# A nanobody against a Yersinia AraC family regulator

The target was an AraC family transcriptional regulator from Yersinia, possibly a single domain of it. Proteins of this family typically bind DNA through helix-turn-helix motifs.

Target sequence: MAAELALSERTFLRHFCAATGQTPKIWLQHERMHKAKALLERDQINIAGIAEYCGFQTIEGFRNAFRQIVGITPAVYRRQFKYN

The site was mostly helical and took in the target's N-terminal loop. The binder was a 126-residue nanobody, numbered sequentially rather than by an antibody scheme.

Starting design: QVQLVESGGGLVQAGGSLRLSCAASGNFSSLHVMGWYRQTPGSQRELVATILIFGSGPAGNTNYVDSVKGRFTISGDNAKNTVYLQMSSLKPEDTAVYYCNLQFRDRSTRKFYEYWGQGTQVTVSS

Folding the sequences together gives this model.
């Protein structure tokens, strides 16, 4: 069922860029936001801490990237996962 | 472990429209790329459109080959693990077998996985 075995990071990024038309930086940013979503769902870490953990220099930079990629703010995202 | 099922192909007159669907099932990362590729006899598969899927919520970036920009739209329904290709203003050169594709990287093992559907024929008559 799997079409290919494990690939080097360089080879994987080449596949990603060919498929998406995006740079490796964009993929890495999506991986950072994917981690951020998981941390927001845990409800224990404040948004500033998540931004820092995910490698952002400012909370504003994190909010902007998250909104651009995820489509809503980190605060709104966390509320959607609160006790439902 | 991943299965992709395409539907929606068929015969249509030039200028017409079709909507392809691809339903994904099995185990794969919530961060993944799905898309459509097409192939005519004697040629390599070519990218048509891709969409970056990012768990629940809005889908991420889309990408199109230049020849379909403005005519084709890829979209996703993450609740159903399904992507759609809305094809409008179809031309005879769009005639091909269209294949659904899903790609992801397992972050814990660093393995890359790619899956293909069986293909669906789209034929555009003049």
């Amino acid at each position: 069922m799997a079409a290919e075995l494990a690939l080097s990071e360089r080879t994987f990024l080449r596949h990603f860029c060919a498929a998406t038309g995006q740079t490796p930086k964009i993929w890495l940013q999506h991986e950072r936001m994917h981690k951020a979503k998981a941390l927001l769902e845990r409800d224990q870490i404040n948004i500033a801490g998540i931004a820092e953990y995910c490698g952002f220099q400012t909370i504003e930079g994190f909010r902007n990237a998250f909104r651009q990629i995820v489509g809503i703010t980190p605060a709104v995202y966390r509320r959607q996962f609160k006790y439902n | 472990q991943v299965q992709l099922v395409e539907s929606g192909g068929g015969l249509v007159q030039a200028g017409g429209s079709l909507r392809l669907s691809c339903a994904a099932s099995g185990n794969f990362s919530s961060l993944h790329v799905m898309g459509w590729y097409r192939q005519t006899p004697g040629s390599q598969r070519e990218l048509v459109a891709t969409i970056l899927i990012f768990g629940s919520g809005p889908a991420g970036n889309t990408n199109y080959v230049d020849s379909v920009k403005g005519r084709f739209t890829i979209s996703g329904d993450n609740a159903k693990n399904t992507v759609y290709l809305q094809m409008s203003s179809l031309k005879p050169e769009d005639t091909a077998v269209y294949y659904c594709n899903l790609q992801f990287r397992d972050r814990s093992t660093r393995k890359f996985y790619e899956y293909w559907g069986q293909g669906t024929q789209v034929t555009v008559s003049s």

All structures and effects on binding were computed, and none was measured. Each design was built on the best so far, the incumbent, and compared with it.

## CDR2 and CDR3

The first design combined F54Y and P58R. Binder F54 had packed against target H30, M33, H34, K37 and I69, and P58 against target V70. Predicted binding was reduced, with no reliable pose, and the start remained the incumbent. Tyrosine's hydroxyl may have suited this enclosed spot poorly, though losing the rigid proline could also have mattered.

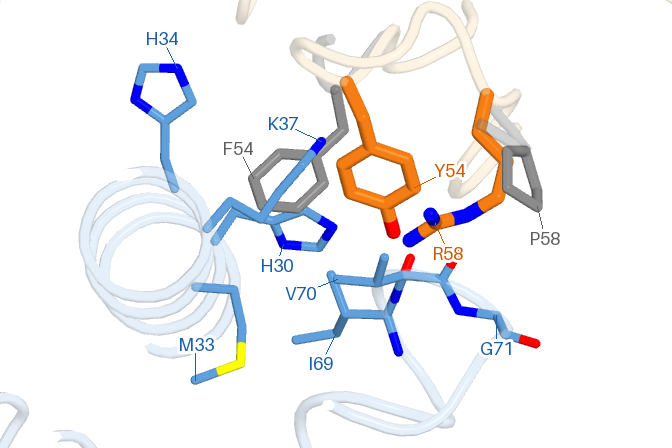
F54Y and P58R (old side chains gray, new orange) on the earlier pose, with target H30, K37, I69 and V70 in blue. The close-ups each come from a single predicted structure, whose polar contacts are dashed; the discussion ignores those that don't recur across predictions.

Next came T50K and Y115F. Binder T50 had hydrogen-bonded to the backbone of target A19, while Y115 lay on target A2. This design scored below the incumbent and could not be placed with confidence. A long side chain probably fitted badly where threonine had approached the backbone so closely.

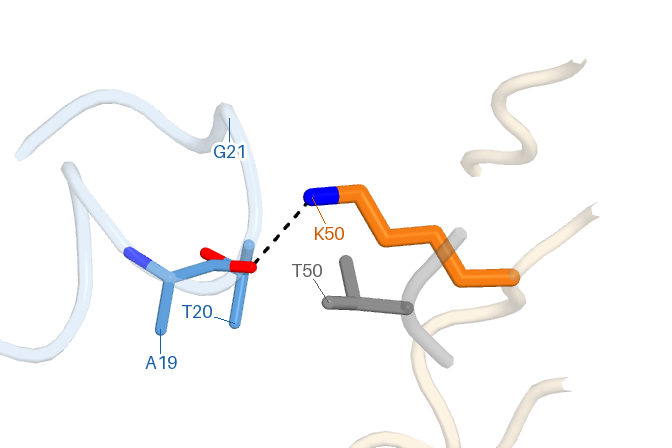
T50K beside target A19, T20 and G21.

L52S, P58N and K111L altered binder residues that had touched target W27 and H30, V70, and A6, respectively. The set was predicted to destabilize the complex and left the pose uncertain. Serine would cover little of the target's rings, one possible cause.

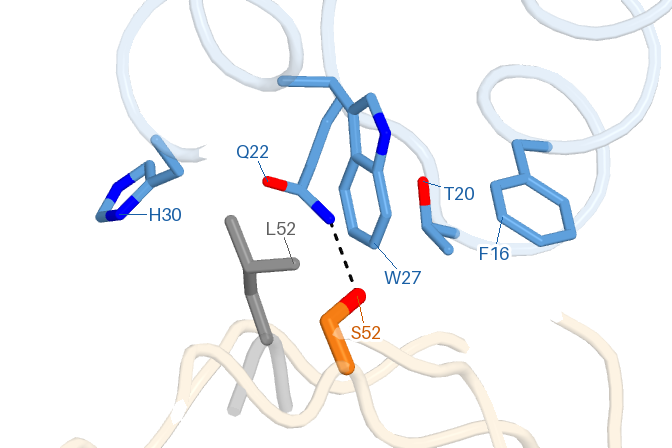
L52S with target F16, W27 and H30.

F54L, F112E and Y115S replaced three binder aromatics, including F112, which had packed on target L7, F12 and H15. Predicted binding fell, and no dependable pose emerged. Glutamate would put a charge against a largely nonpolar patch, although all three ring losses were suspects.

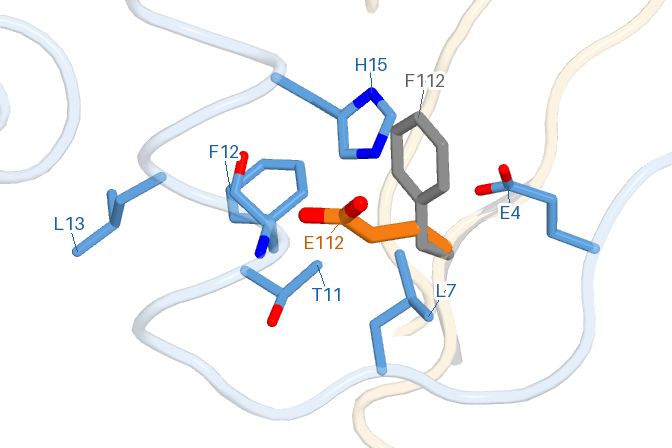
F112E on the earlier pose, near target L7, F12 and H15.

P58R was then paired with R105K. Besides the proline's contact with target V70, this involved binder R105, which had packed on target F12 and formed a salt bridge with E31. The pair scored below the incumbent, with its placement unresolved. Lysine kept the charge but may have lacked the reach of arginine's flat guanidinium group.

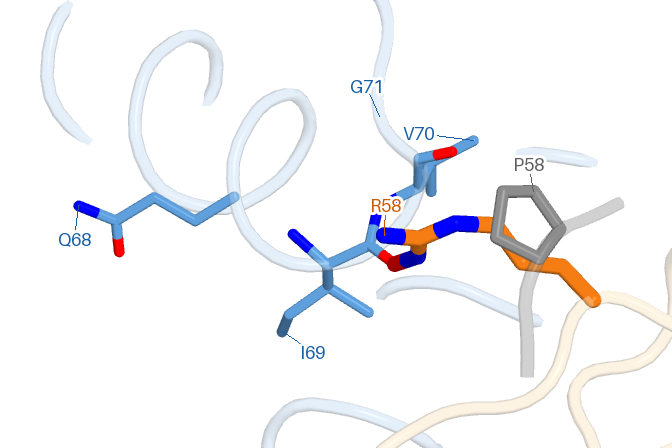
P58R beside target I69, V70 and G71.

## The target helix from W27 to K37

In the design with L31F and Q103E, binder L31 had rested on target W27, H30 and E31, whereas Q103 only grazed target H15 and A19. Predicted binding was reduced, without a trustworthy pose. The leucine's niche may have been particular about shape, or the added charge unwelcome.

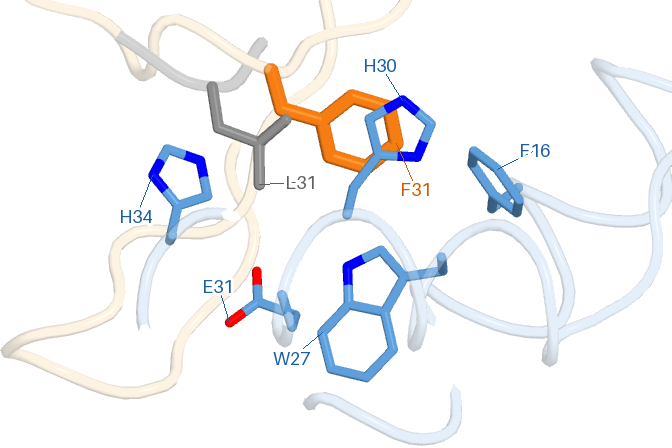
L31F among target W27, H30, E31 and H34.

L52F, F54Y and Y115R changed both CDR2 residues that leaned on target H30, plus the tyrosine on target A2. They were predicted to destabilize the complex, and the model settled on no clear arrangement. Enlarging two neighbors may have crowded the helix.

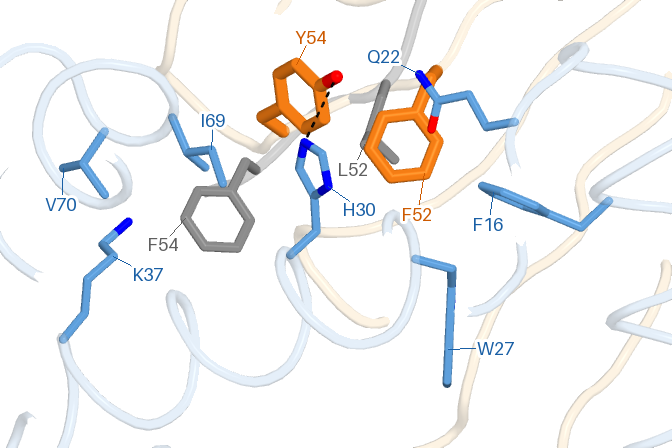
F54Y and L52F with target W27, H30, K37 and I69.

L52F returned with S30A and Y113E. Binder S30 had hydrogen-bonded to target H34, L52 had covered target W27 and H30, and Y113 had brushed target A2. The design scored below the incumbent, its pose in doubt. Alanine could not keep the serine's bond, and phenylalanine may have fitted poorly.

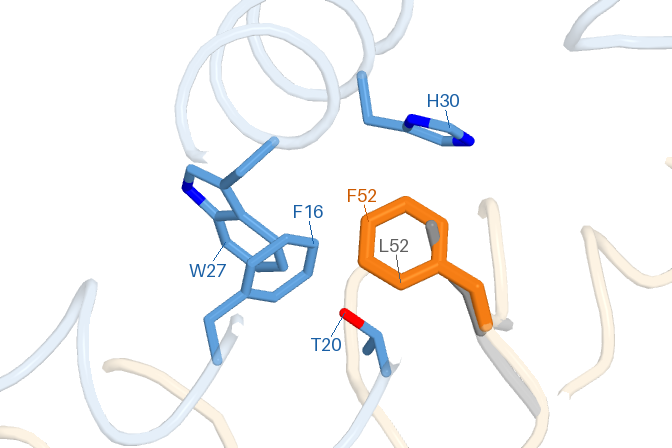
L52F on the earlier pose, near target F16, W27 and H30.

F54I joined P58R and R105K, affecting the binder's contacts around target M33, V70 and E31. Predicted binding was again reduced, with no convincing pose. Because the latter two mutations had already scored below the incumbent together, this said little about isoleucine.

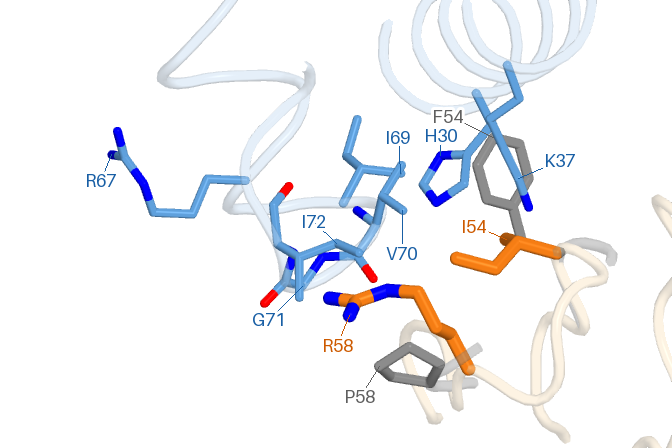
F54I and P58R on the earlier pose, with target H30, K37, I69 and V70.

L31R and R107N replaced the binder leucine on target W27, H30 and E31 and an arginine that only skimmed target E31 and H34. The pair was predicted to destabilize the complex and yielded no firm pose. A nearby glutamate probably could not compensate for disturbing the leucine's packing.

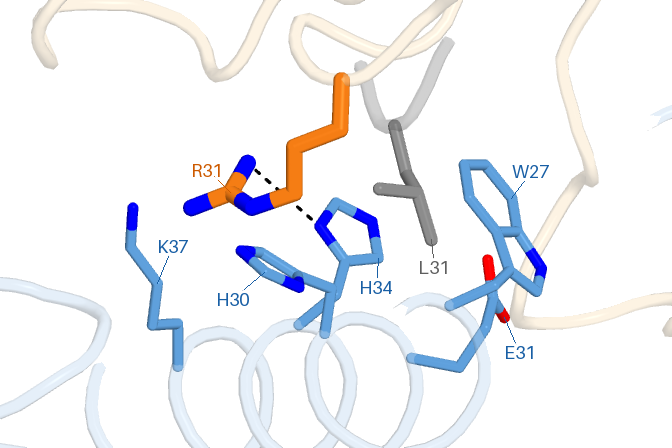
L31R near target W27, H30 and E31.

L31I, T50F and R105K changed the binder's contacts with target W27, A19 and E31, among others. This design scored below the incumbent and was not reliably docked. Isoleucine branches differently from leucine, and phenylalanine cannot make threonine's hydrogen bond, so several explanations remained.

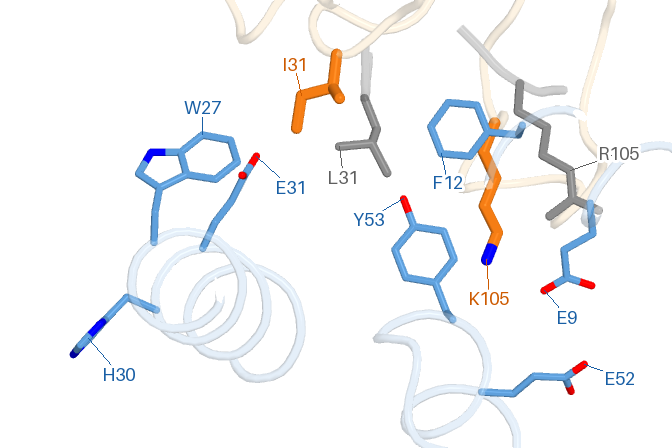
L31I and R105K with target E9, F12, W27 and E31.

F54M and R105I replaced the binder ring beside target M33 and the arginine paired with target E31. Predicted binding dropped, leaving the pose undetermined. Flexible methionine may have filled the ring's space poorly, and isoleucine could form no salt bridge.

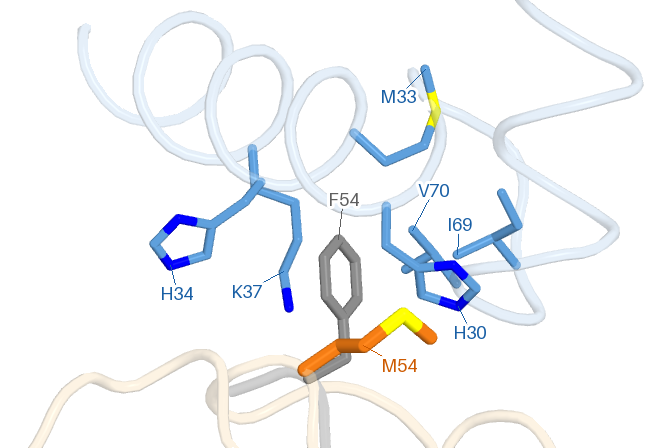
F54M on the earlier pose, among target H30, M33, H34 and I69.

## Around target E31 and H34

S30D, Q103V and R107Y came next. Binder S30 had hydrogen-bonded to target H34, while Q103 and R107 had made only glancing contacts, with target H15 and A19 and with E31 and H34, respectively. Predicted binding was improved, and this design became the incumbent.

Binder D30 formed a salt bridge with target K37, and V103 packed on target F12. Y107 lay against target E31 and H34 and hydrogen-bonded to E31. The pose also shifted: binder R105 left target F12 and gained a salt bridge with E9, while binder F112 gained a backbone hydrogen bond with target L7 and packing on E9. Each new side chain plausibly complemented its surroundings, but none could be credited alone.

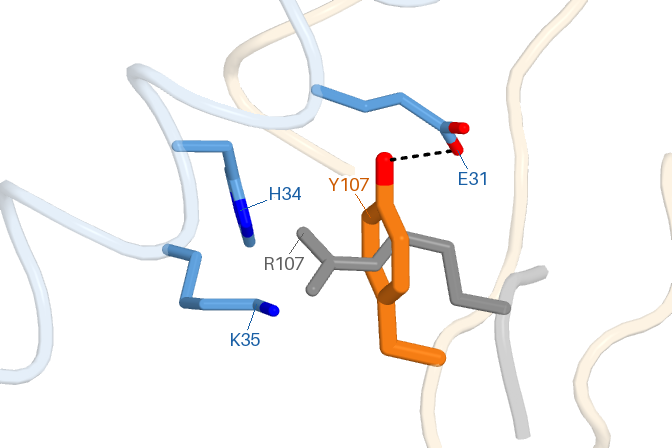
R107Y with target E31, H34 and K35.

On this background, D30E, L52H and R105N altered the binder's salt bridge to target K37, its packing on W27 and H30, and its salt bridges to E9 and E31. The design scored far below the incumbent, with no credible pose. Asparagine removed a charge, histidine made a nonpolar contact more polar, and glutamate may have been too long.

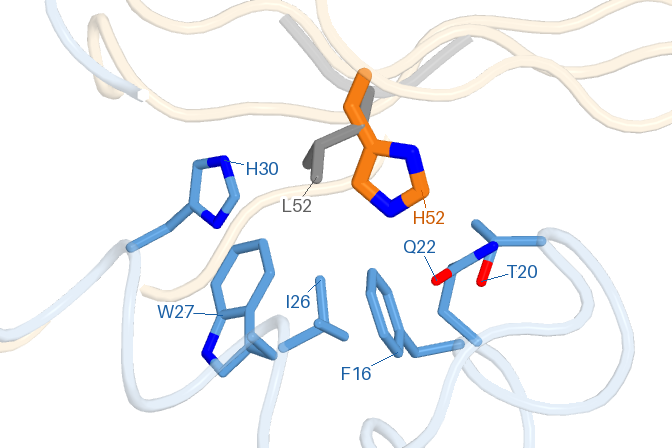
L52H on the earlier pose, near target F16, W27 and H30.

L31Y and Y107S changed two binder residues flanking target E31, which had also touched W27 and H30, and H34, respectively. Predicted binding was greatly reduced, and the binder's position became uncertain. Tyrosine may have misfitted the leucine's niche, while serine was probably too short to replace the ring.

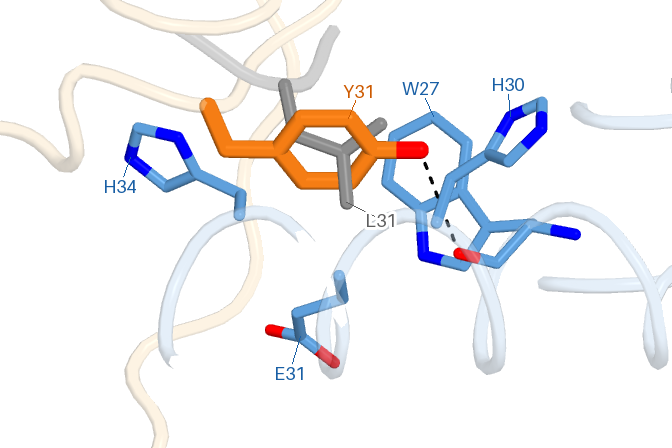
L31Y among target W27, H30, E31 and H34.

## The edges of the site

G57F, Y107H and E114T followed. Binder G57 had scarcely reached target I69 and V70, Y107 had engaged target E31 and H34, and E114 now shared a backbone hydrogen bond with target L5. The set was predicted to destabilize the complex.

Binder F57 packed on target V70 and I72, H107 hydrogen-bonded to target E31 and H34 but packed only on H34, and T114 kept the backbone bond and packed on L5. Binder P58 lost target G71, R105 lost E9, and F112 traded W27 for L7. The new contacts perhaps failed to offset the lost tyrosine packing or glycine flexibility.

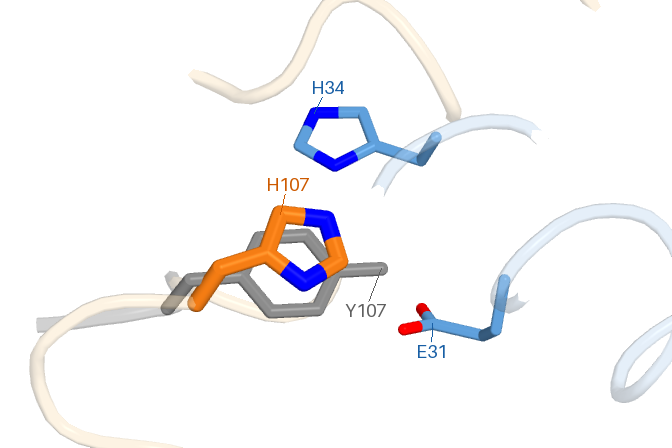
Y107H beside target E31 and H34.

L31M, T50W and E114L affected the binder's packing around target W27 and its hydrogen bonds to the backbones of target A19 and L5. The design scored far below the incumbent and had no well-defined pose. Bulky tryptophan in threonine's tight position was a plausible cause.

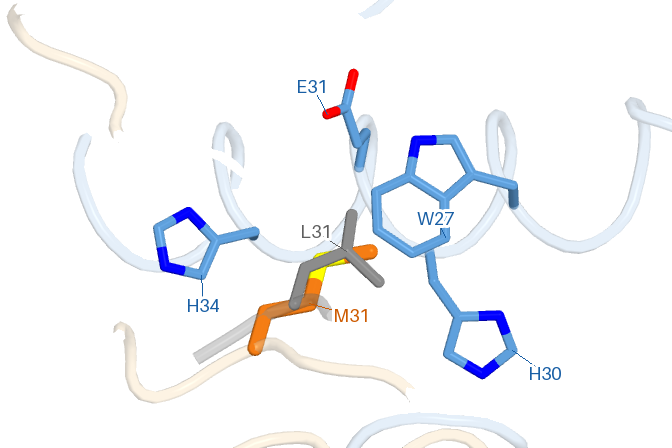
L31M with target W27, H30, E31 and H34.

G57Y, Y107D and Y115Q replaced the binder glycine near target V70, the tyrosine on target E31 and H34, and a tyrosine now packing on target A2 and E4. Predicted binding was reduced. Binder Y57 reached target V70, I72 and Y77 and hydrogen-bonded to Q80. However, D107 made only a hydrogen bond to target H34, Q115 hardly met target E4, and binder P58 again lost target G71. Losing two rings and placing an acid near target E31 may have outweighed the extra surface.

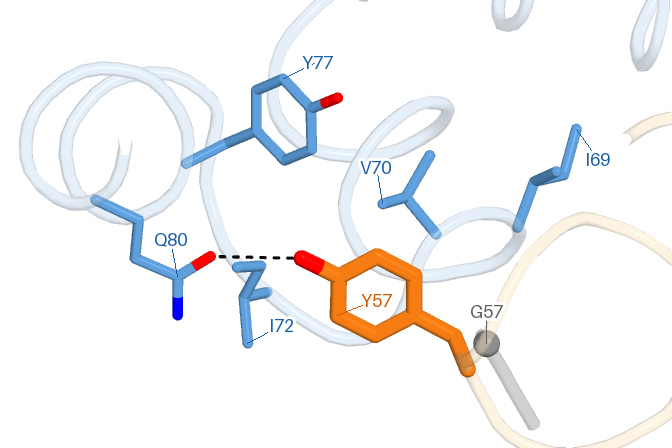
G57Y with target V70, I72, Y77 and Q80.

R110G and E114Q changed a binder arginine with no persistent target contact and the glutamate whose backbone paired with target L5. The pair was predicted to stabilize the complex greatly and became the incumbent.

Binder Q114 kept the backbone bond and packed on target L7, while G110 still made no lasting contact. Binder V103 gained target H15 and F112 gained L7, although L52 lost W27 and R105 lost E9. Removing a charge near the target's acidic N-terminal loop may have helped, or glycine may have relaxed CDR3. The modest contact changes did not fully explain the size of the gain.

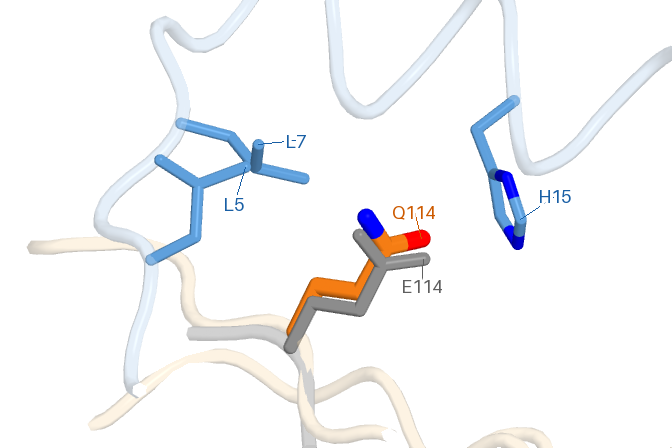
E114Q with target L5, L7 and H15.

## What the target favored

The last incumbent was the best overall, carrying S30D, Q103V, R107Y, R110G and E114Q. It scored far above the start, with a moderately confident predicted interface.

Final design: QVQLVESGGGLVQAGGSLRLSCAASGNFSDLHVMGWYRQTPGSQRELVATILIFGSGPAGNTNYVDSVKGRFTISGDNAKNTVYLQMSSLKPEDTAVYYCNLVFRDYSTGKFYQYWGQGTQVTVSS

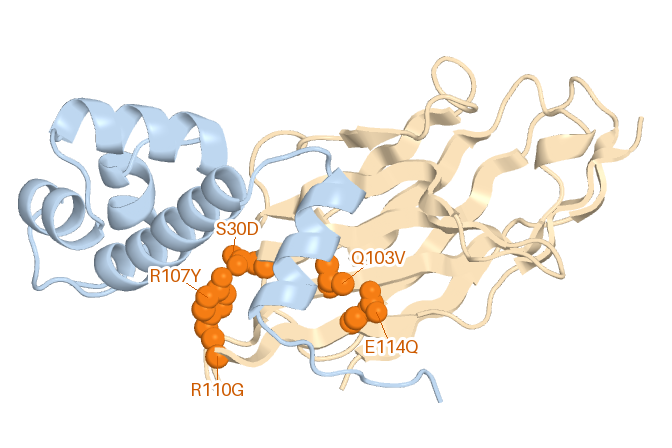
The final complex, target pale blue and binder pale orange, with side chains changed from the start as orange spheres.

The predictions favored nonpolar binder residues L31, L52 and F54 around target H30, and a small hydroxyl side chain, T50, against target A19. Along the target's polar residues, they favored an aspartate at binder position 30 for K37, with R105 and Y107 for E31. Binder V103 and F112 covered target F12, while the CDR3 backbone paired with target L5 and L7, accompanied by flexible G110 and neutral Q114.

Designs that replaced binder L31, T50, L52, F54, P58, R105, F112 or Y115 always scored below their incumbent, even with similar side chains. So did those that put a ring at binder position 57 or removed the tyrosine from position 107. Because mutations always came in groups, these were cautions rather than proven individual requirements. Overall, the predictions favored leaving the packed core alone and tuning the lightly engaged positions around it.